Scientist: The target is a DUF3293 domain-containing protein from Propionibacterium's namesake in propionate production, the bacterium Propionivibrio. Its site spans helices, strands and loops, mixing hydrophobic and charged residues.

Target sequence: MKTNVLDASFRATSYQVETSDGVFRLRIGEMHPEFDNFLRRLELSCWGVITAYNPGRVLREEDNAERQIRLLERIEELGWPHFPACNIADDDLWPVEPGYLLLQVREMAVCHLAAEFDQSACVCGDTGAAPRLVWI

Starting minibinder, 63 residues: LFSKQFEGLSKEEKLREAEKFFKIKVKIYREDGERKGDEKLAEKQIEEARRNYERAMKEIEEE

Co-folded model of the target and the binder:
């Protein structure tokens, strides 16, 4: 469920992605030229960032780790290229949430997977455009 | 889940997208393997991508 507080929280977060061209910190609504260069170099058209951590509530680390293992298993079953990622909130009271950068996966598919893990939103992008927040 | 990316496309468009997706995966896995120095992982990922591509082509042709 979208709320103004939750929307602000997602926007006050850096989405760090760890690619073959290096580590980039992405922000919703902000172009990242080096990440865009990476996308263009590999001829990618779309991408997403997803986590299985803390689905609408804070869970114990053990439960979150199990969810993340299942997420990776699903990504591998789907055959989607991916790199490690993590969500780093500006507010350091919120724990860092590991996740995955998904490459060449359209918004609808990213959202469908995020919904399987009860996430409220995910981050998606198209090459040449800034990252966007997508509500599920 | 995978098929939802191609929903609404013609058979010919689906075949073209499946081939494109496979080529992109090969490029990504090859590069990542070189960076990590893990050629065995790259070969495994590429072989799985090839099998998935062949399966996708068969399924699309059977539509």
């Amino acid at each position: 469920m979208k709320t103004n507080v939750l929307d602000a929280s997602f926007r006050a977060t850096s989405y760090q992605v760890e690619t073959s061209d290096g580590v980039f910190r992405l922000r919703i609504g902000e172009m990242h030229p080096e990440f865009d260069n990476f996308l263009r170099r590999l001829e990618l058209s779309c991408w997403g960032v997803i986590t299985a951590y803390n689905p609408g509530r804070v869970l114990r680390e053990e439960d979150n780790a199990e969810r993340q293992i299942r997420l990776l298993e699903r990504i591998e079953e789907l055959g989607w290229p991916h790199f490690p990622a993590c969500n780093i909130a500006d507010d350091d009271l919120w724990p860092v949430e590991p996740g995955y950068l998904l490459l060449q996966v359209r918004e609808m598919a990213v959202c469908h997977l995020a919904a399987e893990f009860d996430q409220s939103a995910c981050v998606c992008g198209d090459t040449g455009a800034a990252p966007r927040l997508v509500w599920i | 889940l995978f098929s939802k990316q191609f929903e609404g496309l013609s058979k010919e468009e689906k075949l073209r997208e499946a081939e494109k997706f496979f080529k992109i995966k090969v490029k990504i896995y090859r590069e990542d393997g070189e960076r990590k120095g893990d050629e065995k992982l790259a070969e495994k990922q590429i072989e799985e991508a090839r099998r998935n591509y062949e399966r996708a082509m068969k399924e699309i042709e059977e539509e």

Colleague: Every structure and binding outcome here is a model's prediction, with nothing measured experimentally.

Scientist: The first round is I24M, in the binder's first helix, where isoleucine rests against target Q104. What happens?

Colleague: It is predicted to bind more weakly. Methionine adds target L44 and P81, but binder K27 loses its salt bridge and I28 and Y29 lose packing, so the longer side chain may unsettle its neighbours.

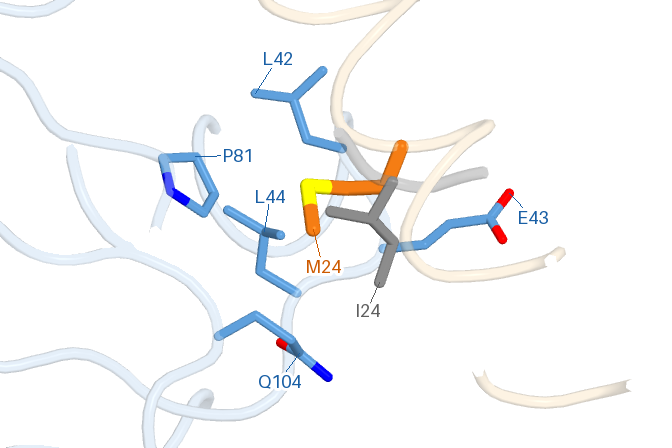
I24M near target L42, E43, L44, P81 and Q104, with the old side chain gray, the new orange and target residues blue. In every panel, a dashed line is a polar contact in that particular model; only those that persist from model to model count as bonds in the text.

Scientist: What about I24M together with L9Y, at a loop position with no lasting target contact?

Colleague: That pair is predicted to bind far more weakly. No reliable placement emerges, so contacts cannot explain it. Since I24M alone costs less, the tyrosine probably adds to the damage.

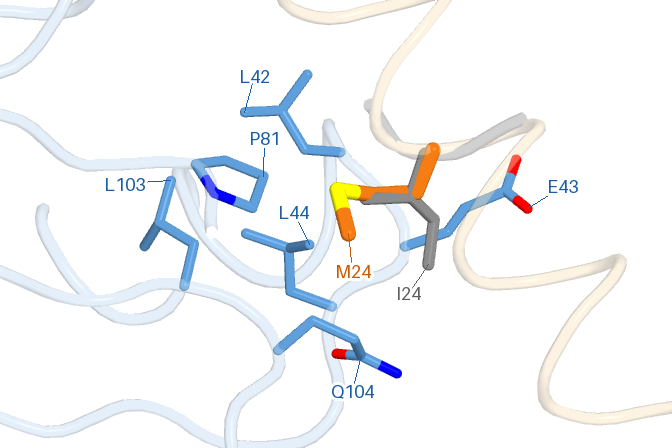
I24M with target L42, E43, L44, P81, L103 and Q104.

Scientist: Binder E31, in the first helix, hydrogen-bonds to target S20 and forms a salt bridge with R41. How does E31L fare?

Colleague: Much weaker binding is predicted. Leucine only grazes S20 and can make neither polar interaction, which suggests this spot suits a carboxylate.

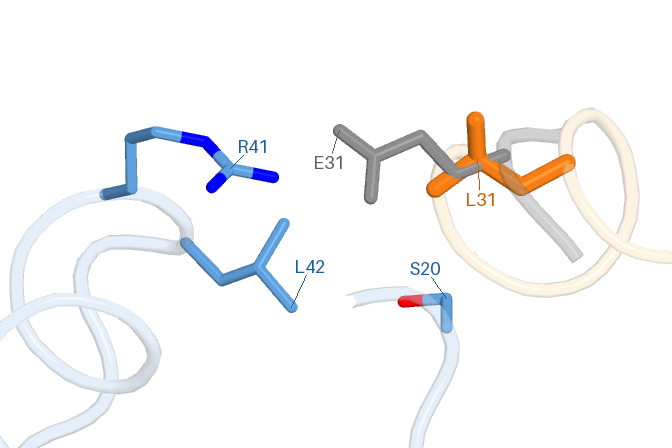
E31L beside target S20, R41 and L42.

Scientist: And L9I, at that loop leucine without a steady target partner?

Colleague: The design is predicted to bind more weakly. Isoleucine finds no partner either, while binder Q5 loses its backbone hydrogen bond to target R106. Branching nearer the backbone may alter the loop.

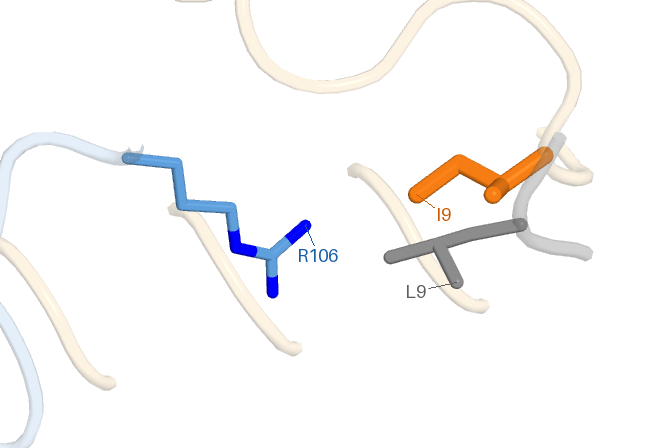
L9I near target R106.

Scientist: Binder K25, in the first helix, hydrogen-bonds to the backbone of target G79 and lies against P81. What does K25D do?

Colleague: It is predicted to bind far more weakly, with no dependable bound arrangement. Aspartate is short and cannot donate a hydrogen bond to a backbone carbonyl, so it plausibly removes an anchor.

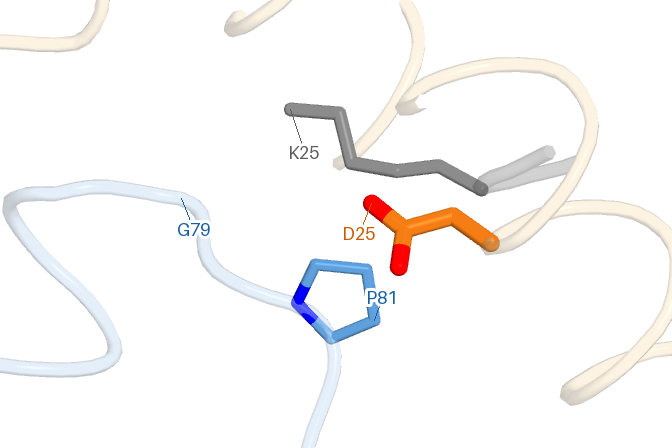
K25D with target G79 and P81.

Scientist: Binder L9 still has no stable target contact. What about L9Q?

Colleague: Binding is predicted to weaken. Glutamine merely brushes target R106. With tyrosine and isoleucine also unhelpful, leucine may support the binder's own shape.

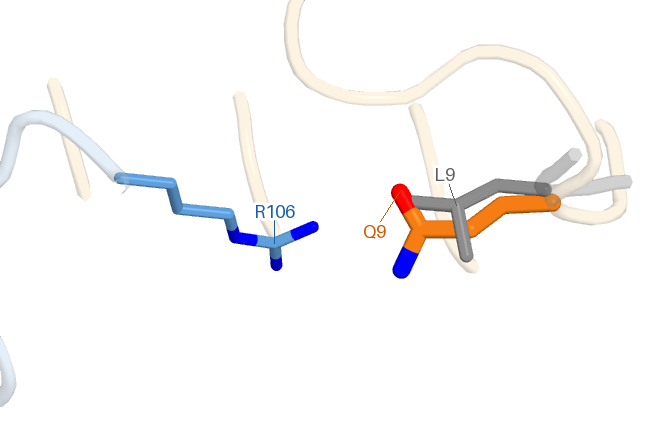
L9Q beside target R106.

Scientist: This round combines L1E and I24M. The loop leucine touches target L78 and H112, and the isoleucine touches Q104.

Colleague: Together they are predicted to bind more weakly. E1 trades that packing for a salt bridge with target R74, but sits near the like charge of E116. M24 touches target L44 and Q104. Since I24M also loses alone, the glutamate's share is unclear.

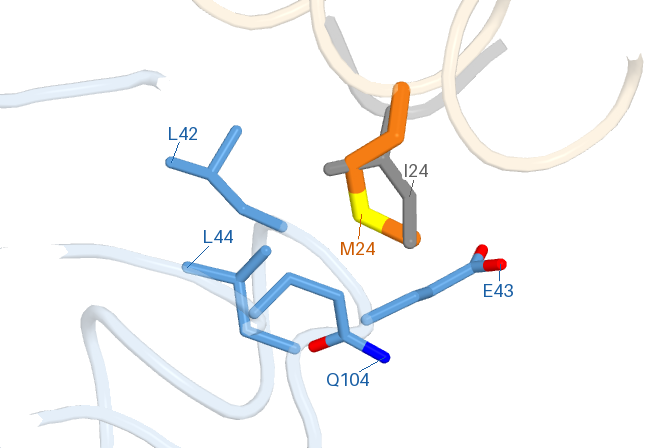
I24M among target L42, E43, L44 and Q104.

Scientist: What about K27R? That helix lysine leans on target L42 and forms a salt bridge with E43.

Colleague: The prediction is that it binds more weakly. Arginine keeps L42 and hydrogen-bonds to the backbone of target R41, but loses E43 and approaches R41's positive charge, probably a poor electrostatic trade.

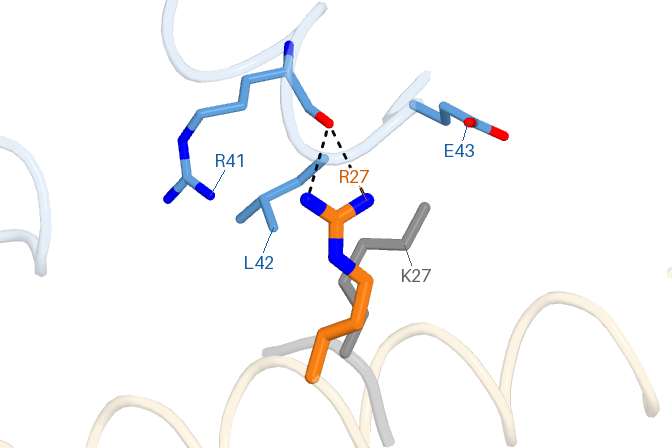
K27R with target R41, L42 and E43.

Scientist: And E31A, replacing the glutamate that pairs with target S20 and R41?

Colleague: Alanine is predicted to bind more weakly than the parent sequence. It scarcely reaches S20. Both replacements here give up the polar interactions; leucine may cost more because it also disturbs nearby packing.

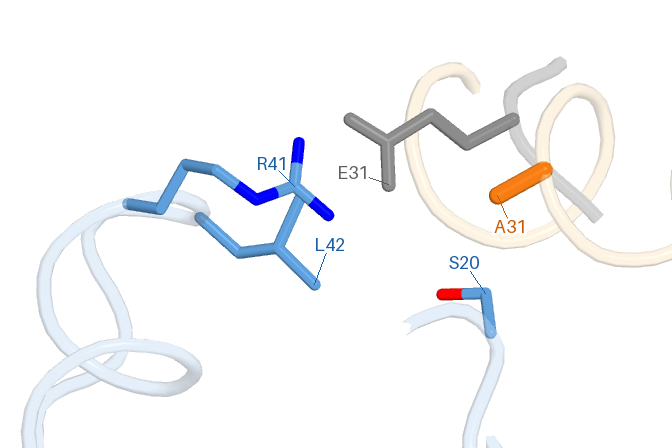
E31A near target S20, R41 and L42.

Scientist: Next come Y29M and R35I in the first helix. The tyrosine touches target P81, and the arginine touches S20.

Colleague: Weaker binding is predicted. I35 still meets S20, but M29 has no steady partner, and binder D32 leaves target F83. Lost packing may explain it, though neither change is isolated.

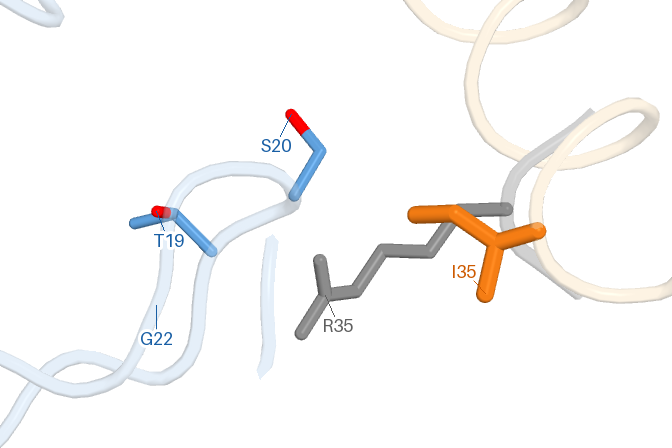
R35I beside target T19, S20 and G22.

Scientist: What does L1W do, where leucine sits against target L78 and H112?

Colleague: It is predicted to bind more weakly, so the starting design remains the parent sequence. Tryptophan keeps only L78. Both replacements here lose H112, suggesting leucine fits this arrangement better.

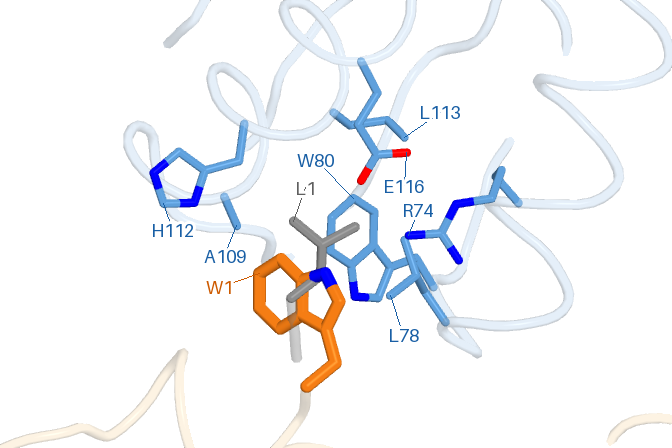
L1W with target residues including L78, W80 and H112.

Scientist: Now K25R, at the lysine touching target P81 and the G79 backbone?

Colleague: This is predicted to bind far more tightly, and becomes the parent sequence. Arginine keeps P81 and forms a salt bridge with target E76. The binder shifts, bringing its F2 onto target L78 and its Q5 and F21 to W80, although some contacts go, including binder K27's salt bridge. Arginine's longer reach probably favors this new seating.

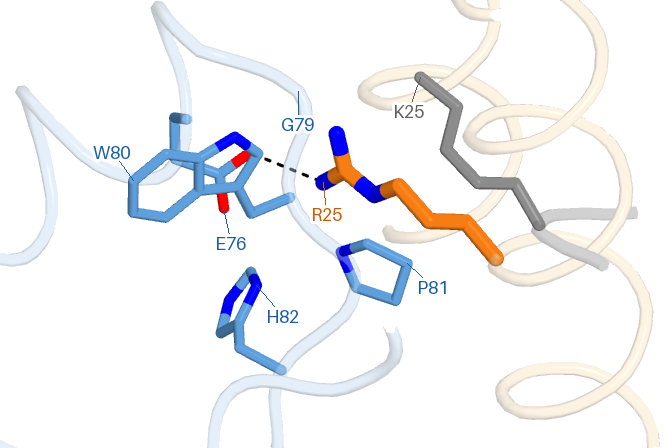
K25R among target E76, G79, W80, P81 and H82.

Scientist: On that background, what about K4P? This loop lysine makes no sustained target contact.

Colleague: Tighter binding is predicted, and the change is carried forward with R25. Proline nestles against target W80, A109 and H112, while binder F2 moves from target L78 to H112. The proline ring likely covers a hydrophobic patch while stiffening the loop.

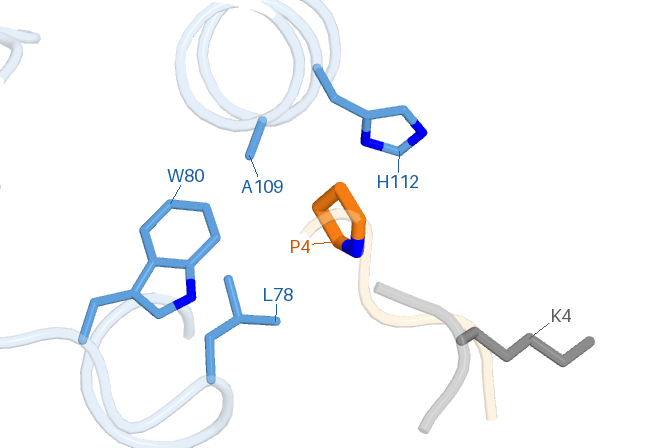
K4P near target L78, W80, A109 and H112, with the old binder laid onto the new pose.

Scientist: Binder R25 now pairs with target E76 and contacts G79, W80 and P81. How does R25Q compare?

Colleague: It is predicted to bind much more weakly. Glutamine keeps P81 and hydrogen-bonds to the G79 backbone, as lysine does, but lacks the salt bridge. Across lysine, aspartate, glutamine and arginine, the position appears to favor positive charge combined with reach.

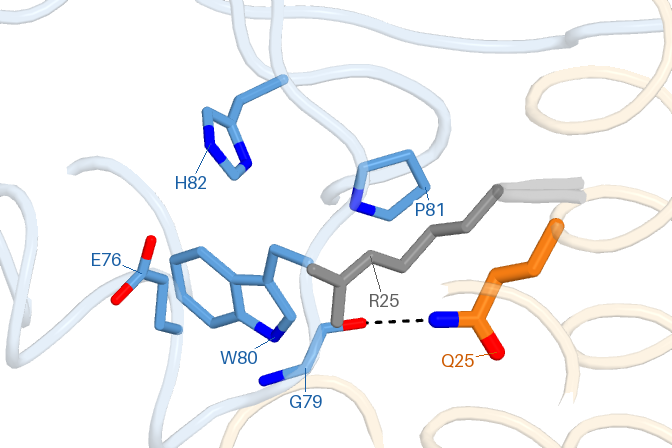
R25Q with target E76, G79, W80, P81 and H82.

Scientist: What about Q5L with Y29F? In the parent sequence, loop residue Q5 hydrogen-bonds to target W80 and the L78 backbone, and Y29 to target H82.

Colleague: The pair is predicted to bind far more weakly. L5 only rests on W80, F29 has no steady contact, and binder P4 loses target W80 and A109. Removing the hydrogen-bonding groups is a likely cause, but either change could dominate.

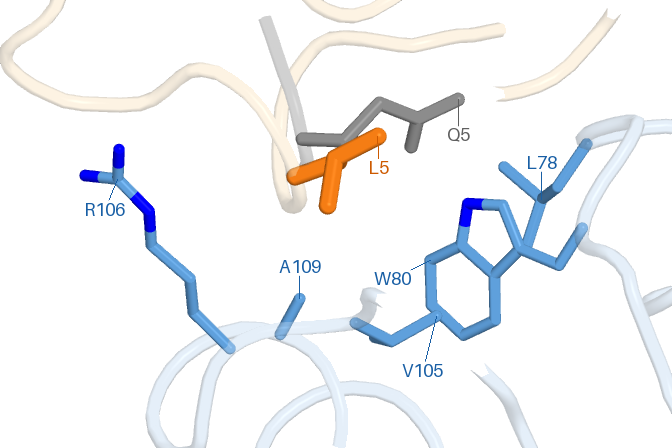
Q5L among target L78, W80, V105, R106 and A109.

Scientist: And S3H with D32E? The loop serine just skims target L78, and the helix aspartate touches S20 and F83.

Colleague: This design is predicted to bind more tightly, and both changes stay. H3 settles against L78, while E32 keeps the aspartate's partners. Binder Q5 switches its hydrogen bonds to the backbones of target Q104 and R106. A better-seated loop may be the reason, though neither change can take sole credit.

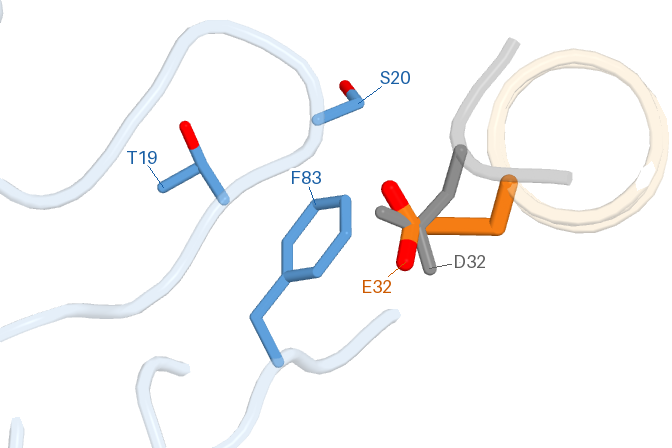
D32E beside target T19, S20 and F83.

Scientist: Which design is best overall?

Colleague: The one carrying S3H, K4P, K25R and D32E. It is predicted to bind far more tightly than the start, with a confidently modelled interface.

Final sequence: LFHPQFEGLSKEEKLREAEKFFKIRVKIYREEGERKGDEKLAEKQIEEARRNYERAMKEIEEE

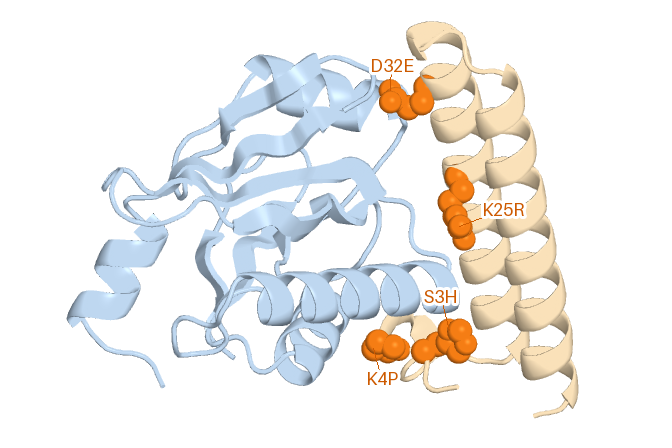
The final complex, with the target pale blue, the binder pale orange and side chains that differ from the start as orange spheres.

Scientist: So what does this target want from a binder?

Colleague: The predictions favor a helix with hydrophobic F21, I24 and I28 around target P81, reaching Q104 and F83. Beside them, position 25 favors arginine. Its salt bridge to target E76 is absent from the final model, where it lies against G79 and P81, so that bridge may not be its whole contribution. Further along, binder position 31 favors glutamate facing target S20 and R41.

In the binder's opening loop, the predictions favor proline at 4 against target W80, A109 and H112. Histidine at 3, a hydrogen-bonding glutamine at 5 and the helix glutamate at 32 also look suitable, though their support comes from paired changes.

The predictions argue against shorter neutral or acidic residues at binder position 25, nonpolar ones at 31, arginine at 27 near target R41, methionine at 24, and replacing L1 or L9. A new contact alone is not enough: the favored side chains seem to be those that also leave their neighbours well seated.